# A Minibinder's Sheet Against a Bacterial Response Regulator

The starting design was an 87-residue minibinder that laid its β-strands across a largely helical surface of a response regulator transcription factor from Coriobacteriia, possibly a single domain of that protein.

Target sequence: MPHRGAYYGLTEREIDVMHLFATGRTAARVREELVISAGTVNTHALHIYQKMDVHSRQELIEKVAAADLDAMVR

Starting binder: MRFVKLADDVELKAERDGDNWIITVRFKGQDVIFYAKSPIHVEDMRIGDNEYGLLLQLIYDPENKTTIAKLYIMNDGEVRVFKVVLQ

Predicted structure:
């Protein structure tokens, strides 16, 4: 079964990064948890924002939360 | 074409290269050139101790027959997004 992120064409790694940002992690914390460079986090985040058509971190959080609620009521 | 000012620290210049675009982004006084042959390009830029990610998306509007350049600038989980109609 595809995860919510797959509907936006996110890669598996992008889904990981998306969830960390959506739960309040800073970019620095994401770098530490996934053991990746700042440049790599930026690249993942850019693709996430572009693919999900969101323009702020708050918008990302809201979009992820909305998708989780929709899945729960089905 | 001259640079269009998008913000105090962001300017963009677009030049036709046949059916493609050459987009120069000037960010905090440093230039990045995108040879835009596809809809999406990503570049890194380091300024001092800060690492920035830049994503350029080109969107063709068939109704108006214009191209929109959408520029994302990412630093430390924060994004700034700009749109420019190219002529």
């Amino acid at each position: 079964m595809p995860h919510r992120g797959a509907y936006y064409g996110l890669t598996e790694r992008e889904i990981d990064v998306m969830h960390l940002f959506a739960t309040g992690r800073t970019a620095a914390r994401v770098r530490e948890e996934l053991v990746i460079s700042a440049g790599t986090v930026n690249t993942h985040a850019l693709h996430i924002y572009q693919k999900m058509d969101v323009h702020s971190r708050q918008e990302l959080i809201e979009k992820v939360a909305a998708a989780d609620l929709d899945a729960m009521v089905r | 074409m001259r640079f269009v000012k998008l913000a105090d620290d962001v300017e963009l210049k677009a030049e036709r290269d046949g059916d493609n675009w050459i987009i120069t982004v000037r960010f905090k006084g440093q230039d990045v050139i995108f040879y835009a042959k596809s809809p999406i390009h990503v570049e890194d830029m380091r300024i001092g101790d800060n690492e920035y990610g830049l994503l350029l998306q080109l969107i063709y509007d068939p109704e108006n027959k214009t191209t929109i350049a959408k520029l994302y600038i990412m630093n430390d989980g924060e994004v700034r997004v700009f749109k420019v109609v190219l002529q």

Every structure and binding outcome here was computed, and none was measured.

Binder L55, Q57, Y72 and M74 covered the target's helix from N42 to Q50, with the backbone of binder E51 hydrogen-bonded to target N42. Binder K70, V79 and V81 gathered around target H55, in a neighboring loop, and K70 also formed a salt bridge with target D53. Each mutant carried several replacements in the binder and was compared with the working design, the best one so far.

## The sheet over the target helix

The first mutant combined L55A and M74F. L55, on strand 6, had rested against target L46, H47 and Q50, and M74, on strand 7, against target N42, A45, L46 and Y49. Next to the starting design, this mutant was predicted to bind far worse. No reliable bound arrangement emerged. Alanine may have left a hollow, or phenylalanine may have crowded the helix.

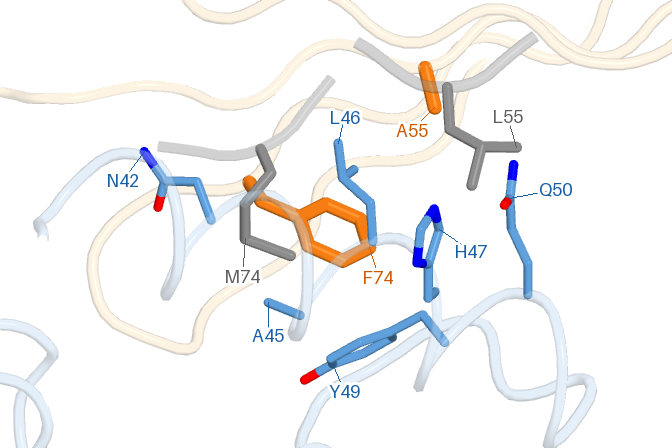
L55A and M74F near target L46, Y49 and Q50, with old side chains gray, new ones orange and target residues blue. Each close-up shows one of several predicted models, with close polar atoms joined by dashes; the text counts only contacts that most of the models share.

D44N and L54F changed lightly engaged residues: D44, on strand 5, had grazed target G39 and T43, and L54 had grazed target L46. Binding-wise, the mutant was predicted to be improved, and it became the working design. N44 also brushed target N42, while F54 remained peripheral. Removing a charge beside the helix may have made burial less costly, though the contacts hardly explained the gain.

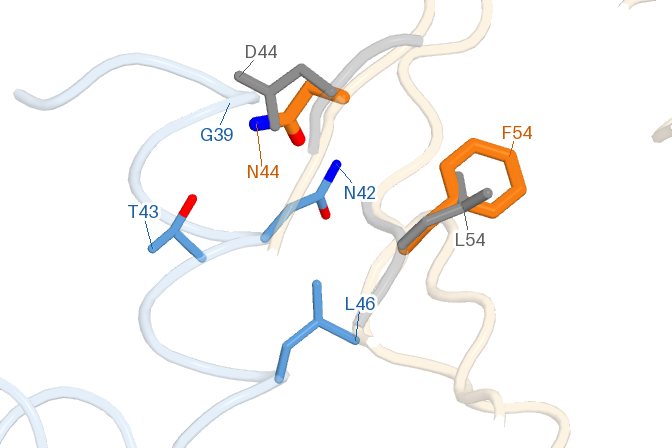
D44N and L54F with target G39, N42, T43 and L46.

M74F returned with G77D and V79I. M74 lay on the target helix, the backbone of loop residue G77 bonded to target Y49, and V79, on strand 8, touched target Y49 and H55. The computed call was no real difference. F74 added target F21, and I79 exchanged target H55 for S56. D77 gave up the Y49 bond but gained one to the backbone of target A27 and a salt bridge with target R57. Phenylalanine could evidently fit at 74, casting suspicion on L55A in the first mutant.

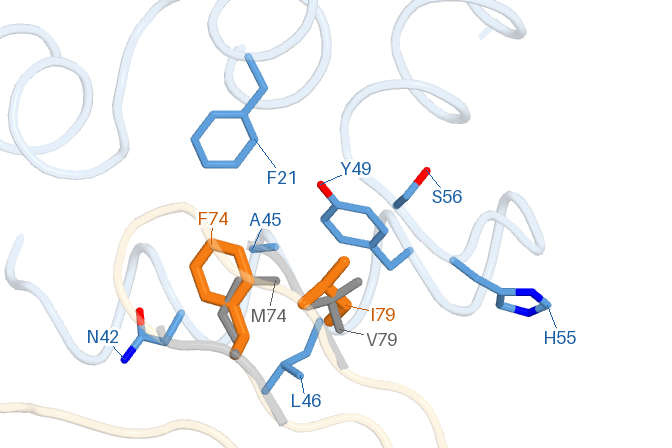
M74F and V79I with target F21, L46, Y49, H55 and S56.

Y72E, G77W and V81S came next. Y72 had covered target Y49 and Q50, G77 had bonded to target Y49, and V81 had met target H55. Against the working design, predicted binding was much weaker, and the model found no dependable pose. A charge on the nonpolar patch, a bulky loop residue or a polar substitute for valine could each have been responsible.

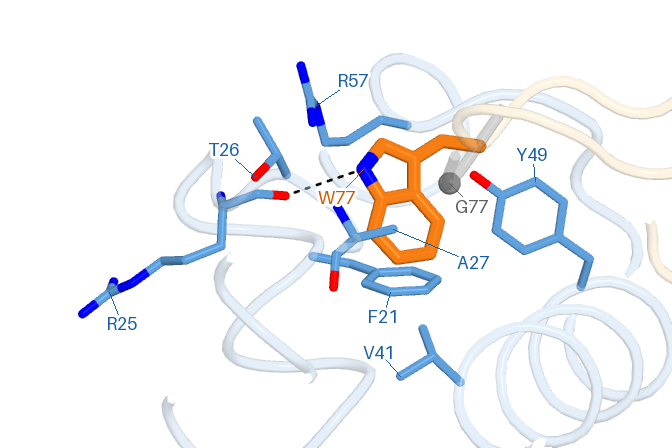
G77W near target F21, T26, A27, Y49 and R57.

I40A, Y52N and G77A altered a strand 5 contact with target Q50, a light touch on target N42 and the loop bonded to target Y49. Modelled binding was heavily impaired. A40 no longer reached the target, N52 still grazed target N42, and A77 leaned on target T26 without the Y49 bond. Binder E51, L55 and K70 lost contacts too, suggesting that the whole sheet had shifted.

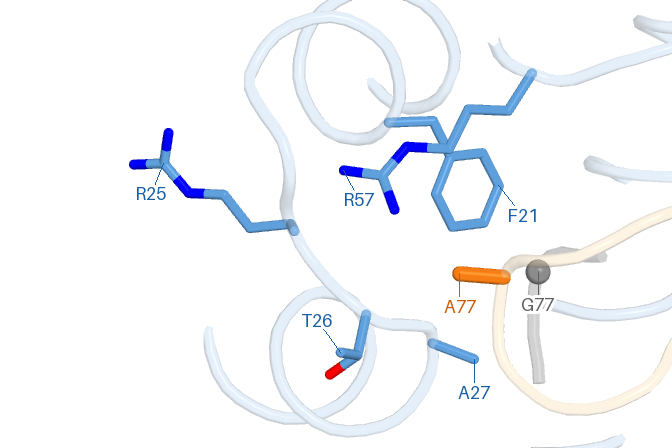
G77A near target F21, T26, A27 and R57.

I40V, Y72M and N75V followed. I40 had touched target Q50, Y72 had covered target Y49 and Q50, and N75 had no lasting contact. The predicted call was better, and all three joined the working design. M72 kept tyrosine's partners and added target L46, V40 only skimmed target H47 and Q50, and V75 stayed clear. Binder N44 now hydrogen-bonded to target N42 and the backbone of target G39. Flexible methionine may have let the sheet settle closer, although its contribution was not isolated.

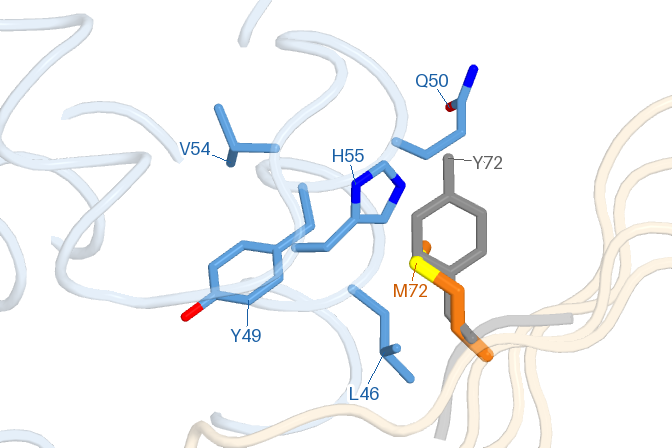
Y72M with target L46, Y49, Q50 and H55.

## The margins of the interface

M1P and T66V changed residues away from the target, while F54L restored leucine at a position that grazed target L46. Next to the working design, the mutant was expected to bind equally well. P1 and V66 made no contact and L54 remained marginal, though binder N44 lost its bonds to target G39 and N42, and binder Q57 left target Q50. The ring at 54 seemed dispensable, hinting that D44N had mattered more than its partner.

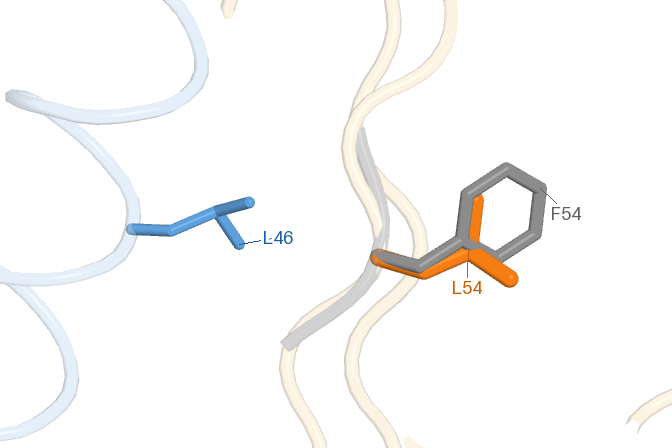
F54L beside target L46.

In the mutant carrying E43K, Q57H and Q87N, only Q57 had a steady partner, target Q50. Binding was computed to be essentially unchanged. H57 barely reached that glutamine, K43 and N87 stayed uninvolved, and binder G77 lost its bond to target Y49. Even a charge reversal was tolerated at 43, presumably because it lay outside the contact surface.

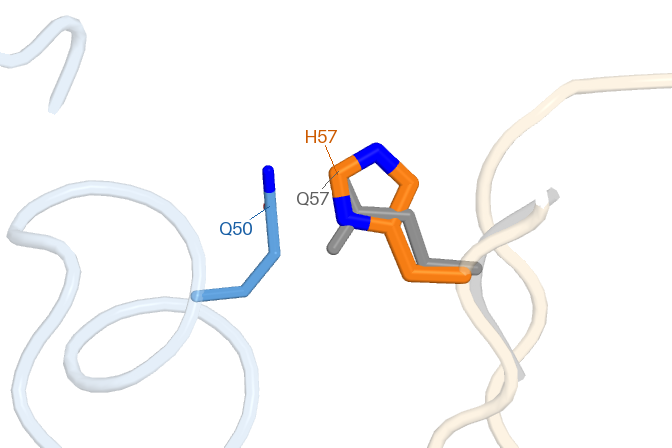
Q57H beside target Q50.

Y35H, on strand 4, and N50K, on strand 6, replaced residues with no regular target contact. The prediction was no difference. Neither new side chain engaged the target. Binder G77 again lost its bond to target Y49, suggesting that this bond was not essential.

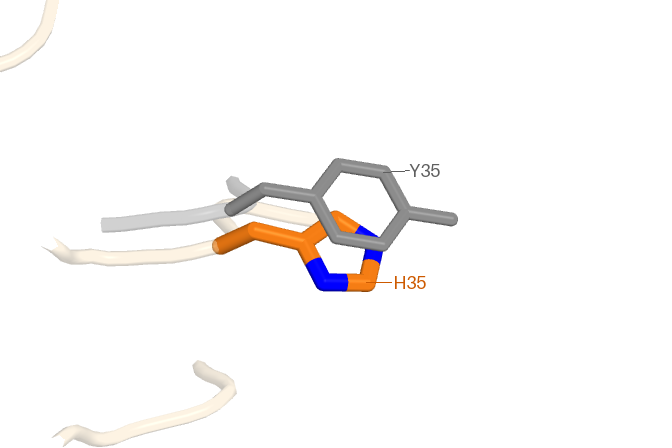
Y35H, with no target residue close enough to be drawn.

Y52F and E78I modified residues that had just brushed the target, at N42 and R57 respectively. The mutant was predicted to bind about as well as the working design. F52 kept its light touch, I78 had none, and the G77 bond was absent once more. Neither the tyrosine hydroxyl nor the glutamate charge appeared to contribute much.

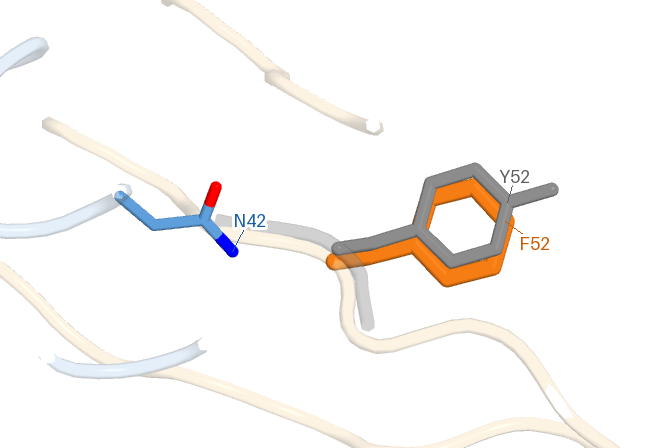
Y52F beside target N42.

## The two ends of the site

E51Q and V81A lay at opposite ends of the interface. E51 had sat against target A38 and G39 with its backbone bonded to target N42, and V81 had touched target H55. Modelled binding held steady. Both new residues kept those contacts, as might be expected of a backbone bond in particular. Binder K70 lost its salt bridge to target D53 and its hydrogen bond to target H55, while binder M72 gained contact with that histidine.

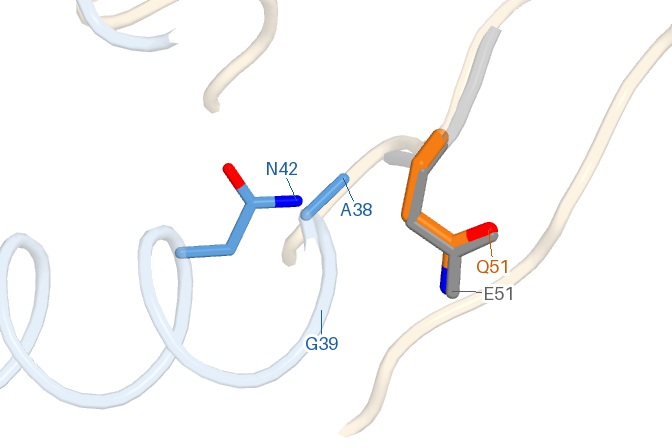
E51Q with target A38, G39 and N42.

K70Q removed the lysine that engaged target D53 and H55, and G77F added a ring to the loop bonded to target Y49. The computed verdict was a tie. Q70 scarcely touched target H55, which binder M72 again picked up. F77 kept the backbone bond and nestled among target F21, T26, A27, V30, V41 and A45. This largely nonpolar contact may have offset the lost salt bridge, or neither change may have mattered much.

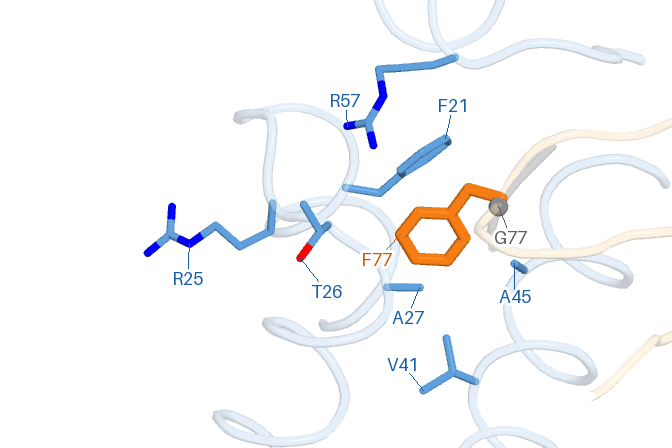
G77F among target F21, T26, A27, V41 and A45.

## Strands 5 and 6 near target N42

Y52S and G53Q changed neighbors on strand 6. Both had lightly touched target N42, and G53 also target L46. Compared with the working design, the mutant was predicted to bind much more weakly. S52 lost contact, while Q53 pressed on target N42 and hydrogen-bonded to it. However, binder V42 parted from target T43, and binder N44 from target G39. The new side chain at 53 may have propped the sheet away from the helix.

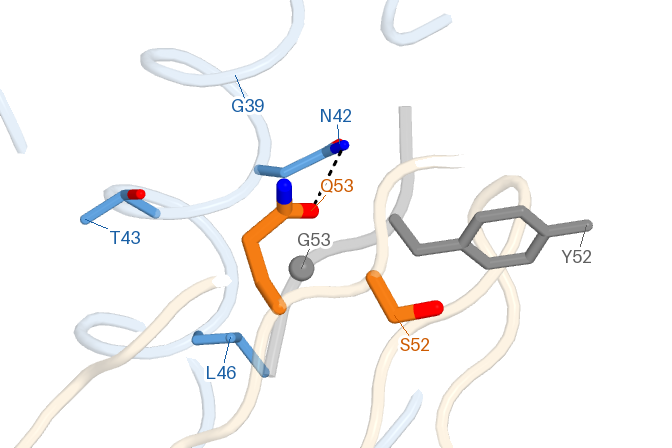
Y52S and G53Q with target G39, N42, T43 and L46.

E51R, G53S and Q57S ran along the same strand, where E51 met target A38, G39 and N42, G53 grazed target N42 and L46, and Q57 met target Q50. Predicted binding was severely impaired. R51 kept only the backbone bond, S57 barely reached target Q50, and S53 pressed on target N42. Binder V42 and N44 lost the same contacts as in the previous mutant. That repetition suggested that even serine was too large at 53, though neither mutant changed the glycine alone.

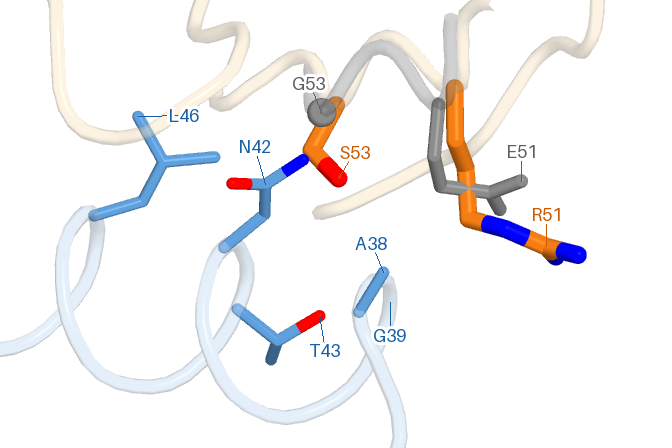
E51R and G53S with target A38, G39, N42, T43 and L46.

N44L came with G77A and E78M. N44 had hydrogen-bonded to target G39, N42 and T43, G77 had bonded to target Y49, and E78 had skimmed target R57. The predicted call was worse. L44 still touched target G39 but could offer no side-chain hydrogen bonds. A77 kept its backbone bond and added target F21, and M78 made no contact. The missing amide was a plausible cause, although G77A had also appeared in an earlier setback.

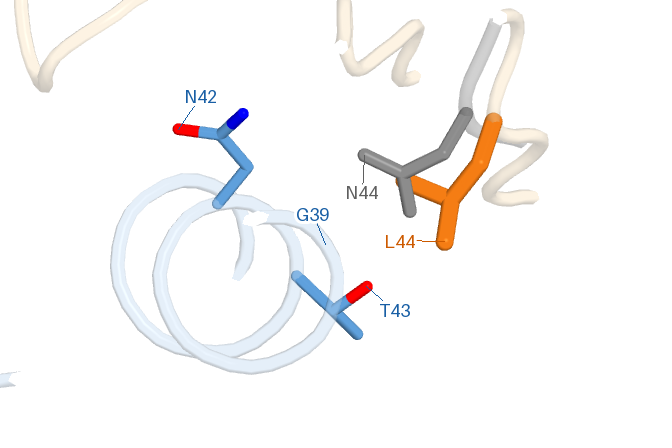
N44L with target G39, N42 and T43.

## Around target L46, Y49 and H55

K70Y and M72Y placed two tyrosines on strand 7, where K70 had engaged target D53 and H55, and M72 had covered target L46, Y49 and Q50. This mutant was expected to bind worse than the working design. Y70 made no lasting contact, Y72 traded target L46 for H55, and binder N44 lost its bond to target G39. Since the lysine had been replaced before without a net penalty, the result fitted a preference for methionine at 72, without proving it.

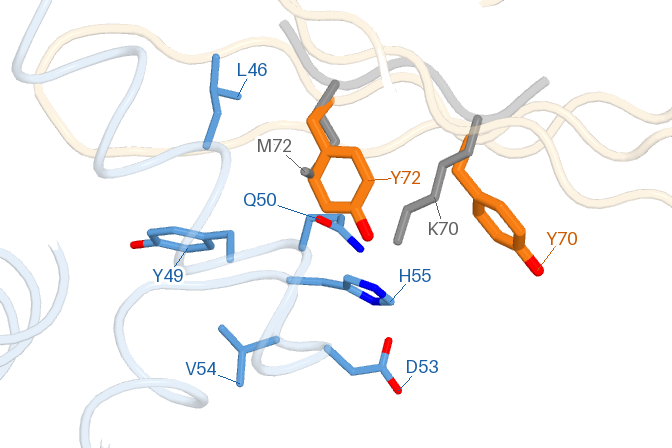
K70Y and M72Y with target L46, Y49, Q50, D53 and H55.

L55V shortened the residue lying on target L46 and Q50, and D76Q altered a loop residue that grazed target A27 and R57. Computed binding fell sharply, with no trustworthy pose to inspect. Valine suits a strand, but it branches close to the backbone and may have lacked leucine's reach.

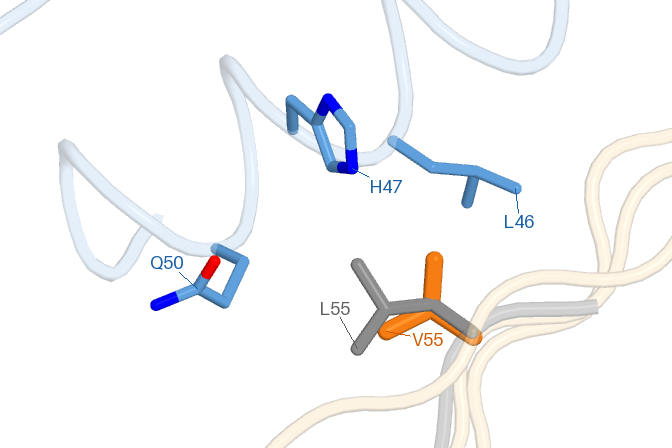
L55V with target L46, H47 and Q50.

L55V was also paired with E78K, changing the same contact with target L46 and Q50 along with a glutamate on the fringe of target R57. The prediction was far worse, again without a convincing complex. Lysine might have repelled the arginine, but the simpler inference was that 55 needed its leucine, since every mutant that shortened it lost its pose.

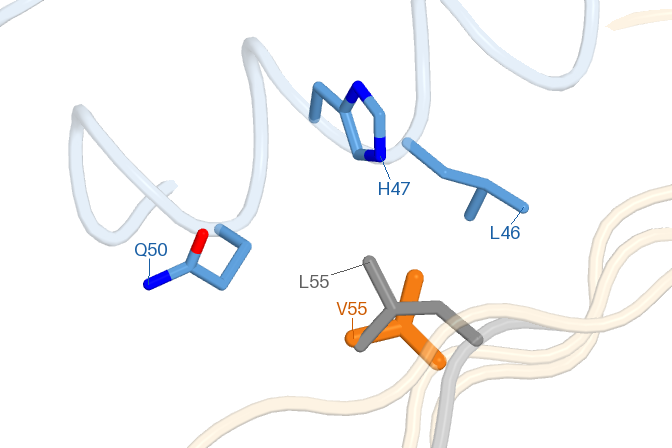
L55V, from the mutant also carrying E78K, near target L46, H47 and Q50.

N44W, M72Y and V79Q replaced the asparagine bonded to target G39, N42 and T43, the methionine on target L46, Y49 and Q50, and the valine against target Y49 and H55. Next to the working design, predicted binding was far poorer, and no well-defined pose remained. Tryptophan may have been too bulky and glutamine too polar, but their effects could not be separated from that of the tyrosine.

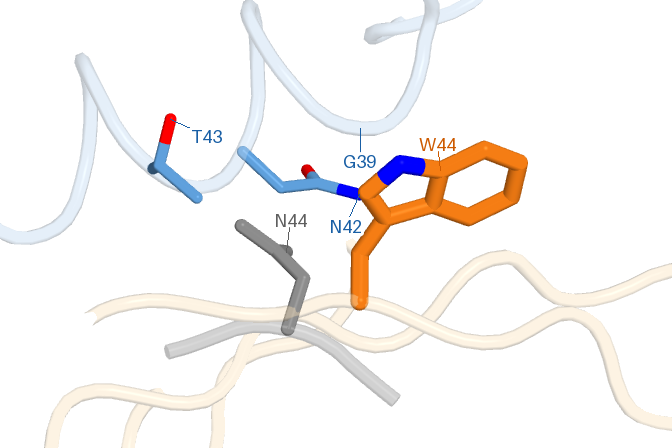
N44W with target G39, N42 and T43.

## What this target wants

The best design carried I40V, D44N, L54F, Y72M and N75V. It was predicted to bind better than the starting design, with a confidently modelled interface.

Final binder: MRFVKLADDVELKAERDGDNWIITVRFKGQDVIFYAKSPVHVENMRIGDNEYGFLLQLIYDPENKTTIAKLMIMVDGEVRVFKVVLQ

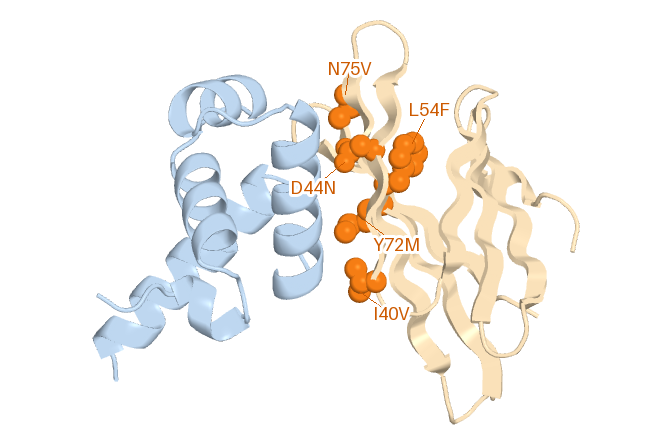
The whole final complex, with the target pale blue, the binder pale orange and the side chains that differ from the start as orange spheres.

The predictions favored a nonpolar center over target L46, Y49 and Q50: leucine at binder position 55, methionine at 72, and methionine or phenylalanine at 74. Valine or isoleucine at 79 continued that surface, and valine or alanine at 81 met target H55. Around target G39, N42 and T43, they favored close approach, with a small hydrogen-bonding asparagine at 44, glycine at 53 and valine at 42. Position 51 supplied a backbone bond and accepted glutamate or glutamine, while 52 did best with an aromatic ring.

The K70 salt bridge and the G77 backbone bond appeared negotiable, and extra contacts from position 77 brought no net predicted gain. The changes to avoid, all inferred from combined replacements, were shortening L55, adding a side chain at 53, putting a large nonpolar residue at 44, and introducing charged or strongly polar side chains at 72, 79 or 81.